Mutating a minibinder against an ATP-binding protein from Actinomycetota

The surface that this minibinder covers on its target, an ATP-binding protein from Actinomycetota, centres on a short, largely nonpolar helix. To one side lies the edge of a strand, with backbone groups available for hydrogen bonding, and to the other a helix bearing several charged side chains. All the structures and binding outcomes described here come from computation, and none has been measured.

Target sequence: MTHSHIAFSRSITVQPDTSQLYEVRRFVESVAADATLDSERTFDLMVAVSEACANAVEHSGSPGLPVKVKAACRGGRLVIQICDYGGFRLPSTANGFQRDHRGLGLPLMVALMDEVRIAKLSGGGTKVTLSVKLPAPALC

Starting binder, 70 residues: SKRELAEQLREKLEELARAIREPYEAFRNNPDLSEVILRHPELSREIRELAREFRRAGGRILLGGRFDVN

Backbone model:
């Protein structure tokens, strides 16, 4: 009970451009640190969020439609939601195009996270929800 | 080696991708892939362990589930 102050909610909005992935990564590192997530799980989260954001950038399709990344620390979990407002589209499964091994981003997200949900937004667009369990609070 | 770990990672990720396909097709508007995690806990654990070993060996995990072994 003494660590209920860990609960928080923050967001960042970025243009749908792969150059913005650096800002998203910094945001995720910050919220993971505040949630006291260990370094290995922080790395896992960074990989998964980067995959989800890359998909959101691909799905946007129109300049000026932002990608929103929300972070909430609640219920013993750090929850990240990545929202785009393009057309709803499920991430690719692994079926490889002839030029590379694309399509493994989704299974990577699933393997690394404790929760993965994908939902269609009512106005069009996609919300990806990723979560990781947090360690038990500790007194230092 | 990094190359061998990357090959093993690709193989396991492809196995997981096949397990994901059925719920994806069944629940196209709102897939909850957490059920796949629950049904394949050993596979998820193996992938996490390989990813950690790969990174510790100096490997990097790139977008699209690609692996940098250079």
């Amino acid at each position: 009970m003494t660590h209920s102050h860990i609960a928080f909610s923050r967001s960042i909005t970025v243009q749908p451009d792969t150059s913005q992935l650096y800002e998203v990564r910094r945001f995720v590192e910050s919220v993971a640190a505040d949630a006291t997530l260990d370094s290995e799980r922080t790395f896992d989260l960074m990989v998964a969020v980067s995959e989800a954001c890359a998909n959101a950038v691909e799905h946007s399709g129109s300049p000026g439609l932002p990608v929103k990344v929300k972070a909430a620390c609640r219920g013993g979990r750090l929850v990240i939601q990545i929202c785009d407002y393009g057309g709803f589209r499920l991430p690719s499964t692994a079926n490889g195009f002839q030029r590379d091994h694309r399509g493994l981003g989704l299974p990577l997200m699933v393997a690394l996270m404790d929760e993965v949900r994908i939902a269609k937004l009512s106005g069009g667009g996609t919300k990806v929800t990723l979560s990781v369990k947090l360690p038990a609070p500790a007194l230092c | 080696s990094k190359r061998e770990l990357a090959e093993q990672l690709r193989e396991k990720l492809e196995e997981l991708a096949r397990a994901i396909r059925e719920p994806y097709e069944a629940f196209r508007n709102n897939p909850d892939l957490s059920e796949v995690i629950l049904r394949h806990p050993e596979l998820s654990r193996e992938i996490r362990e390989l990813a950690r070993e790969f990174r510790r060996a100096g490997g990097r995990i790139l977008l699209g589930g690609r692996f940098d072994v250079n």

At the start, the binder's first helix lays Leu13, Leu16, Ala17 and Ile20 over the target's nonpolar patch around Pro107 and Val110. The following loop meets the target's strand near Val116, the second helix reaches from the target's Ala111 to its Glu40, and a later turn touches its Glu51. Each mutant is made from, and compared with, the best design so far, called the working design.

With Arg55Leu and Ile61Leu, the binder is predicted to hold the target about as firmly as before. In the second helix, Leu55 rests against the target's Phe43 as the arginine did, which suggests that this contact needs only a stretch of hydrocarbon. In the second strand, Leu61 settles on the target's Val47, which the isoleucine only grazed. Neither mutation is kept.

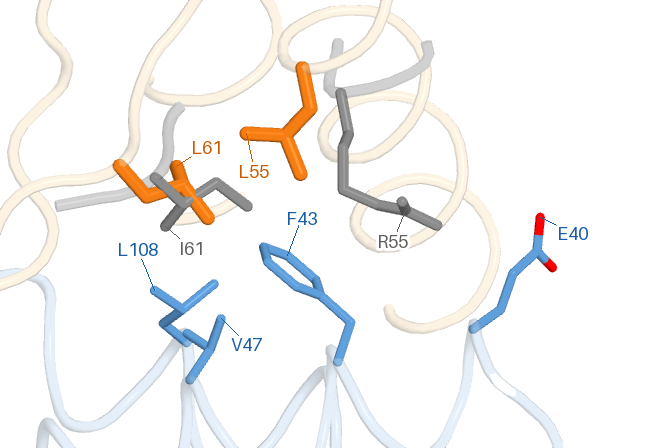
Arg55Leu and Ile61Leu, with old side chains in gray, new ones in orange, and the target's Glu40, Phe43, Val47 and Leu108 in blue. The close-ups each come from a single predicted structure, whose polar contacts are dashed; some don't hold up in repeat predictions, and the text doesn't count them.

Introducing Leu63Pro leaves the predicted affinity about where it was. Leu63, in the binder's second strand, lies against the target's Ser50, Glu51 and Ala54. Proline retains only Ala54, while the binder's Ile61 picks up the target's Val47. The leucine's extra reach appears dispensable, and the working design stays as it is.

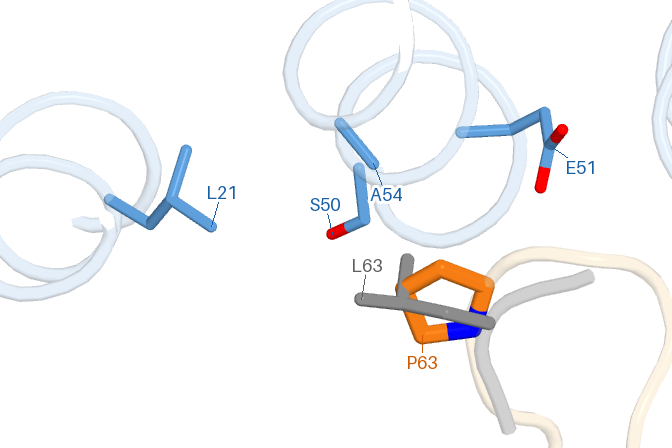
Leu63Pro beside the target's Leu21, Ser50, Glu51 and Ala54.

Carrying Gly64Asn, the binder is expected to bind much like the working design. This loop residue hydrogen-bonds to the target's Glu51 through its backbone, and asparagine does the same. A backbone bond can survive a change of side chain, which probably explains the tolerance. The mutation is set aside.

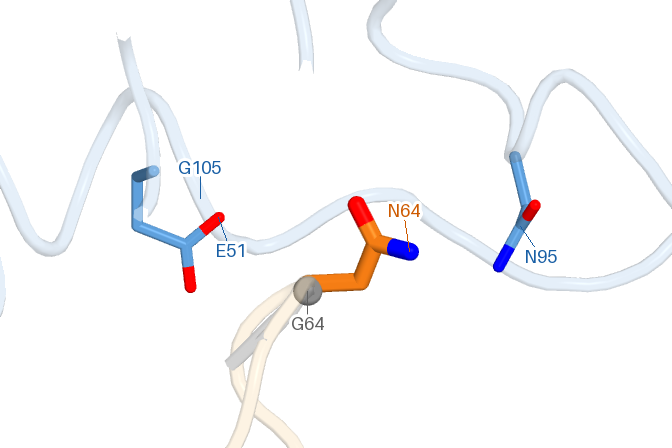
Gly64Asn with the target's Glu51, Asn95 and Gly105.

The computed affinity of the mutant combining Glu7Arg and Leu63Pro seems about the same as that of the working design. Position 7, in the first helix, makes no lasting contact with the target with either charge, and Pro63 again rests on the target's Ala54. The pair is not carried forward.

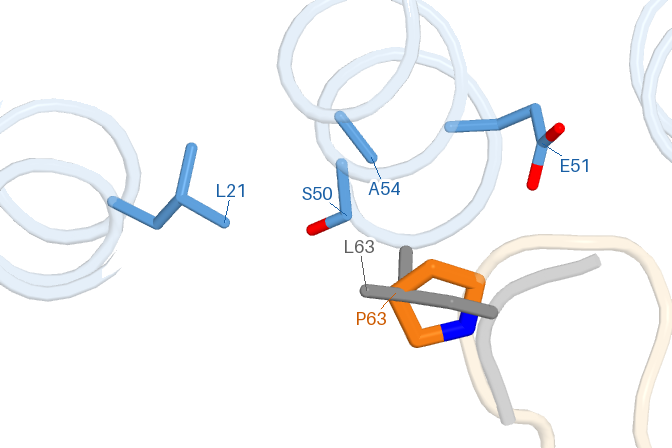
Leu63Pro in the double mutant, near the target's Leu21, Ser50, Glu51 and Ala54.

With Asn29Ser, the binder's modelled hold on the target is essentially unchanged. At the end of the first helix, both residues bond backbone to backbone with the target's Lys120, so the side chain seems to matter little. Asn29 stays.

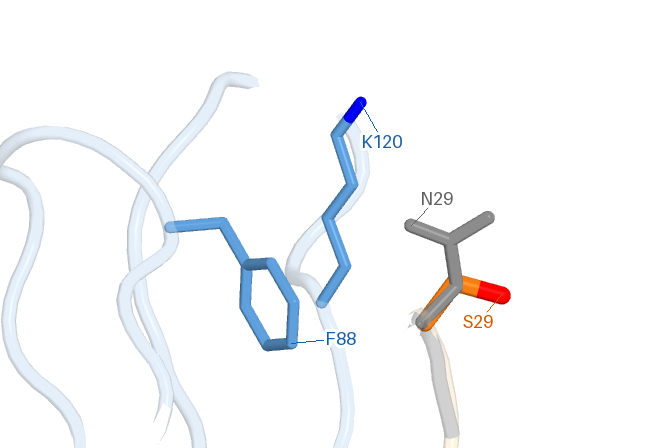
Asn29Ser next to the target's Phe88 and Lys120.

Introducing Leu16Glu and Val36Leu sharply lowers the predicted affinity. The binder's Leu16 sat on the target's Pro107, Val110 and Ala111, while Val36, in its first strand, only brushed Val110. The mutant cannot be placed reliably on the target, so there are no new contacts to read. Burying a carboxylate on a nonpolar patch is a plausible cause, although this pair cannot separate the two mutations. Both are discarded.

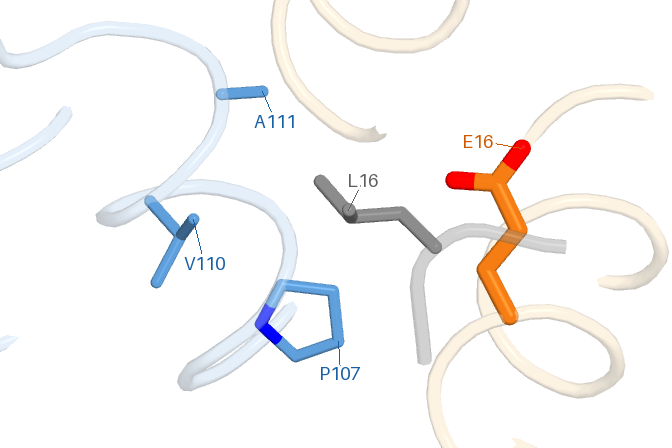
Leu16Glu with the target's Pro107, Val110 and Ala111.

Carrying Arg48Glu, the binder is predicted to bind far worse than the working design. From the second helix, Arg48 hydrogen-bonded to the backbone of the target's Ala111 and Met113, lay against Leu112 and formed a salt bridge with Asp114, despite the target's Arg41 nearby. Glutamate cannot donate those bonds and would repel Asp114. That may be why the binder adopts a different pose, with Glu48 against the target's Phe97. Arg48 is retained.

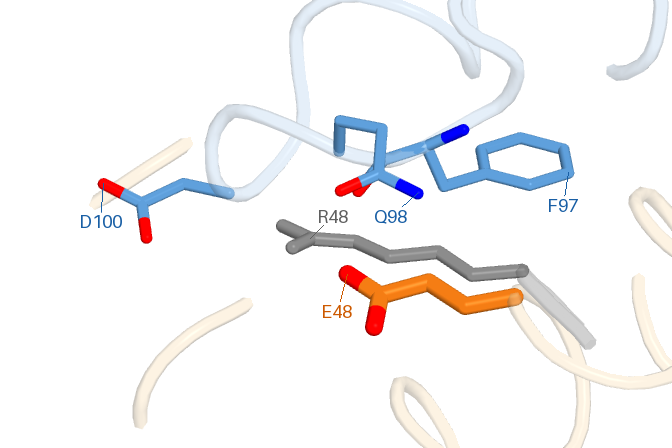
Arg48Glu, with the old binder laid onto the new pose, near the target's Phe97, Gln98 and Asp100.

For the mutant with Ser34Asn and Leu63Pro, the predicted affinity is higher than that of the working design. In the loop after the first helix, Ser34 bonded to the backbone of the target's Val116. Asn34 keeps a bond to that backbone and also touches and hydrogen-bonds to the target's Glu115, although the backbone-to-backbone bonds from binder positions 33 and 34 are lost. Pro63 now only skims the target. Since Leu63Pro alone made little difference, the gain probably involves the longer reach of the asparagine amide, by itself or together with the proline. Both mutations enter the working design.

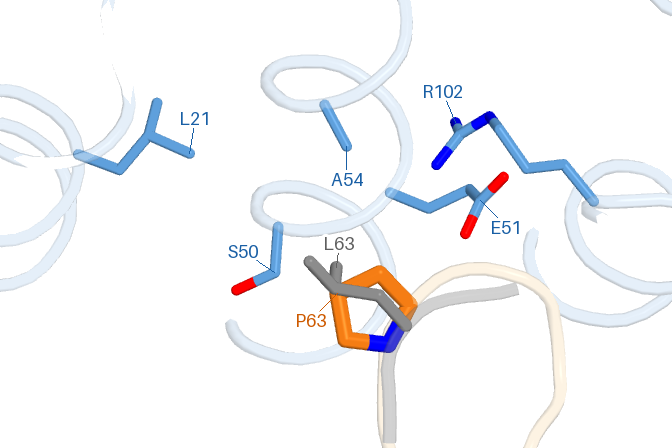
Leu63Pro among the target's Leu21, Ser50, Glu51, Ala54 and Arg102.

With Leu16Trp, the binder is predicted to hold the target much less firmly. Tryptophan still meets the target's Pro107 and Val110 but trades Ala111 for Leu106. The pose shifts, taking the binder's Ala17 and Ile20 off Pro107 and its Leu13 off the target's Leu104. The indole ring seems too bulky to let the helix lie flush, however well its nonpolar character suits the patch. Leu16 stays.

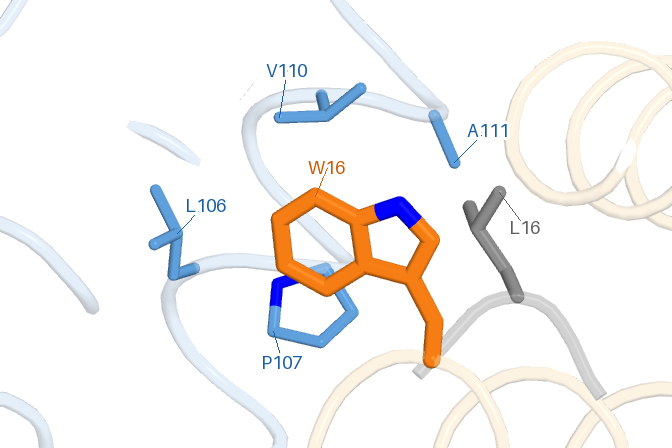
Leu16Trp against the target's Leu106, Pro107, Val110 and Ala111.

Introducing Val36Met and Ser44Phe greatly reduces the computed affinity. The binder's Val36 and Ser44 both lay at the fringe of the target's Val110. Met36 finds no stable contact, whereas Phe44 presses onto that valine. The binder shifts, and its Leu16 loses the target's Val110 and Ala111, even as its Glu14 gains a salt bridge with the target's Arg102. The phenyl ring may crowd Leu16 off the patch, but neither mutation is tested alone. Both are dropped.

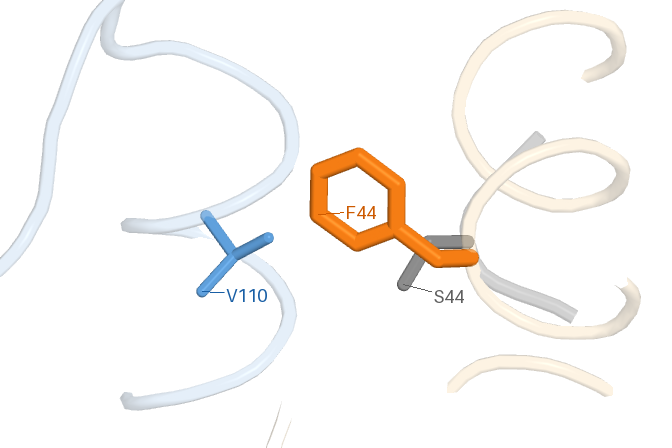
Ser44Phe and the target's Val110, with the old binder laid onto the new pose.

Carrying Ile37Thr, the binder is predicted to bind better than the working design. Ile37, in the first strand, lay against the target's Val110 and Glu115. Threonine keeps the Glu115 contact and adds a hydrogen bond to the target's Arg117. It is branched like isoleucine but carries a hydroxyl, which plausibly suits these charged neighbours.

The pose also shifts, so the benefit may extend beyond that bond. The binder's Asn34 leaves the target's Glu115 and Val116 and pairs with the backbone of Lys120, while its Phe27 gains contacts with the target's Ile118 and Lys120. In this arrangement the binder's Val36 and Leu38 bond backbone to backbone with the target's Ile118 and Val116, respectively, as adjacent strands do in a sheet. Ile37Thr joins the working design.

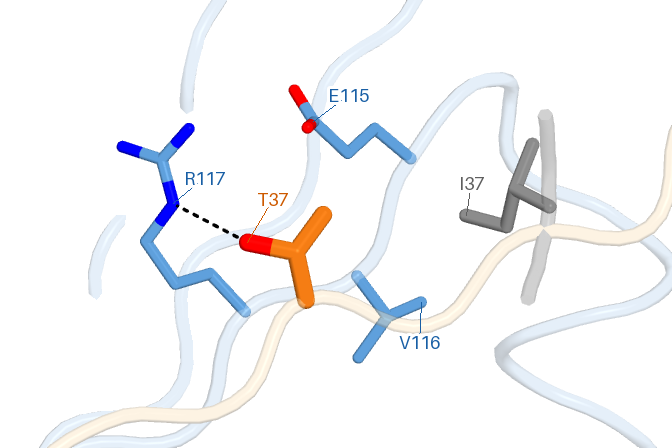
Ile37Thr by the target's Glu115, Val116 and Arg117, with the old binder laid onto the new pose.

The mutant with Tyr24Gln and Gly65Ala appears to match the working design in predicted affinity. Tyr24, in the first helix, spread across the target's Leu90, Pro91, Thr93, Leu106 and Ile118 and bonded to the Pro91 backbone. Glutamine keeps only Leu106. In the third strand, Ala65 gains contact with the target's Leu104 and Leu108 and a backbone bond to Glu51. The contacts do not settle why losing the ring costs so little. Neither mutation is adopted.

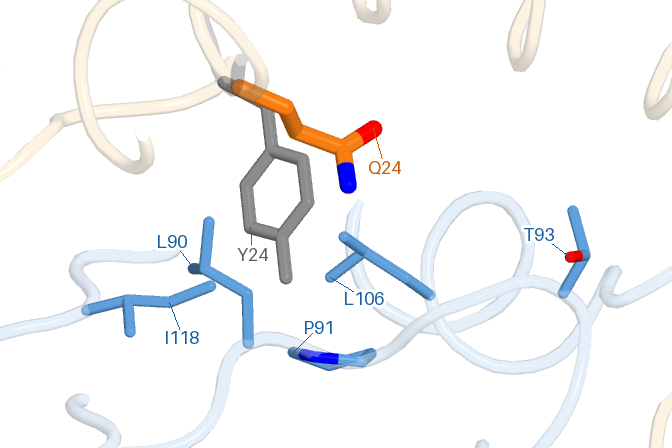
Tyr24Gln among the target's Leu90, Pro91, Thr93, Leu106 and Ile118.

With Arg48Phe, the binder is modelled as holding the target less firmly. In the current pose, Arg48 lies against the target's Arg41 and Leu112 and bonds to the backbone of Ala111. Phenylalanine retains only Arg41, and the binder's Thr37 loses its bond to the target's Arg117. Like glutamate earlier, it removes the like-charge pairing with Arg41 but has no side-chain donor, which points to the bond with the target's backbone as a likely reason to keep arginine. The mutation is rejected.

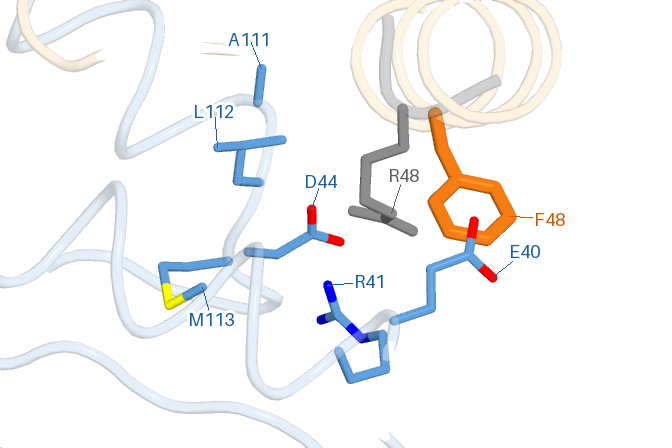
Arg48Phe with the target's Glu40, Arg41, Asp44, Ala111, Leu112 and Met113.

Introducing Ile61Val roughly preserves the predicted affinity. The binder's Ile61 made only glancing contact with the target's Phe43, Val47 and Leu108, and the smaller valine rests on Leu108. Together with the earlier leucine, this suggests a loose site that accepts several aliphatic shapes. Ile61 remains.

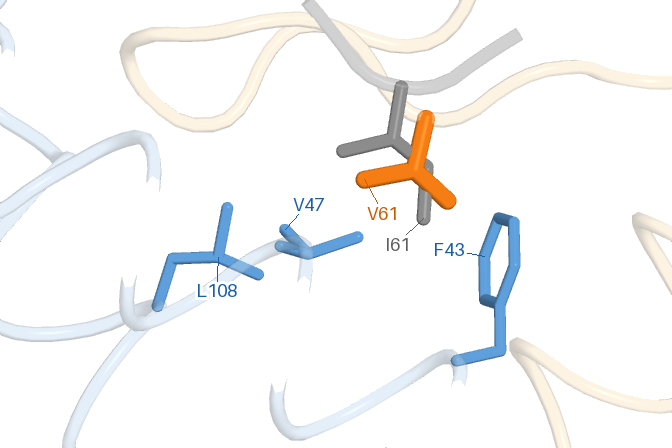
Ile61Val near the target's Phe43, Val47 and Leu108.

Carrying Gly65Ala alone, the binder is expected to bind like the working design. Where glycine hardly reached the target, alanine again meets its Leu104 and Leu108 and bonds through the backbone to Glu51. The binder's Gly64, however, loses its backbone bond to Leu104, so gains and losses may cancel. The result also makes it less likely that Ala65 was masking a large penalty from Tyr24Gln. Gly65 stays.

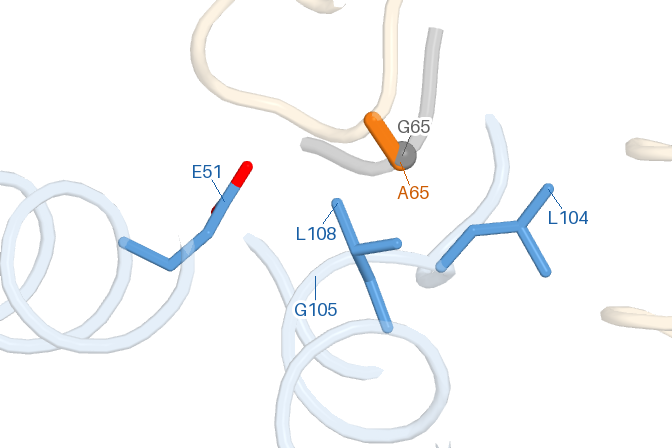
Gly65Ala beside the target's Glu51, Leu104, Gly105 and Leu108.

The Ile20Gln mutant's computed affinity is seemingly the same as that of the working design. Ile20, in the first helix, touched the target's Pro107 and Val110, whereas glutamine makes no persistent contact. The contacts do not explain why this loss is tolerated. The mutation is not kept.

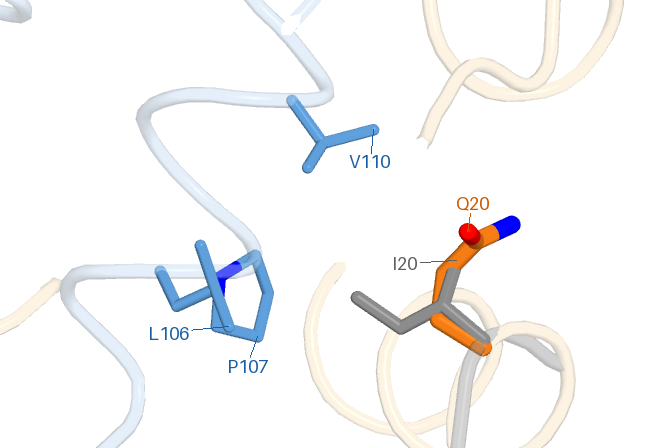
Ile20Gln with the target's Leu106, Pro107 and Val110.

With Val36Leu, the binder is predicted to hold the target about as firmly. Leucine gives up valine's side-chain contact with the target's Ile118 but preserves the backbone bond to it, which may be what counts in this strand. The result casts more suspicion on Leu16Glu in the earlier pair, although the pose has changed since then. Val36 is retained.

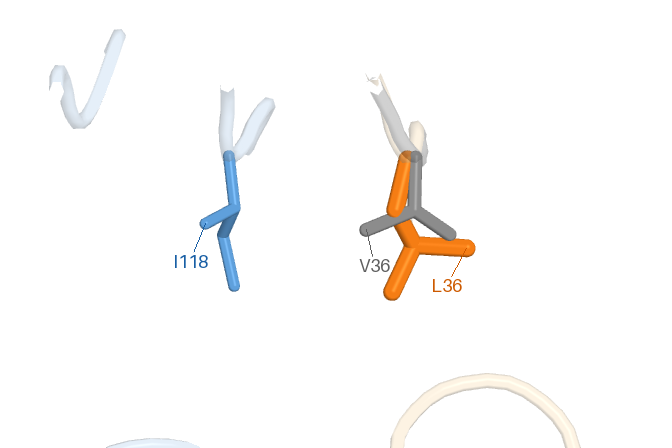
Val36Leu next to the target's Ile118.

The best design overall carries Ser34Asn, Ile37Thr and Leu63Pro. It is predicted to bind far better than the starting binder, and its interface is modelled with confidence.

Final sequence: SKRELAEQLREKLEELARAIREPYEAFRNNPDLNEVTLRHPELSREIRELAREFRRAGGRILPGGRFDVN

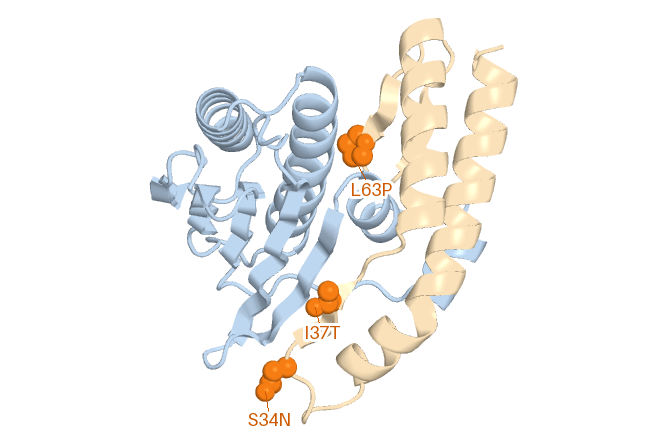
The whole final complex, with the target in pale blue, the binder in pale orange, and the side chains from Ser34Asn, Ile37Thr and Leu63Pro as orange spheres.

Against this target, the predictions favor a binder that covers the patch around the target's Pro107, Val110 and Ala111 with modestly sized nonpolar side chains, as Leu13, Leu16 and Ala17 do. They also favor arginine at binder position 48, probably as a hydrogen-bond donor to the target's backbone. Along the target's strand from Glu115 to Lys120, they favor backbone pairing through binder positions 34, 36 and 38, with a small polar threonine at 37. Asparagine at 34 belongs to this arrangement, though its benefit is seen only alongside Pro63.

Binder positions 7, 20, 24, 29, 55, 61, 64 and 65 tolerate the substitutions tried without a predicted gain, even where contacts visibly change. The changes to avoid, by these predictions, are a bulky ring at position 16 and an acidic or aromatic residue at 48. On the weaker evidence of paired mutations, a negative charge at 16 and a large side chain at 44 are also disfavored, probably because both disturb the fit over the target's nonpolar helix.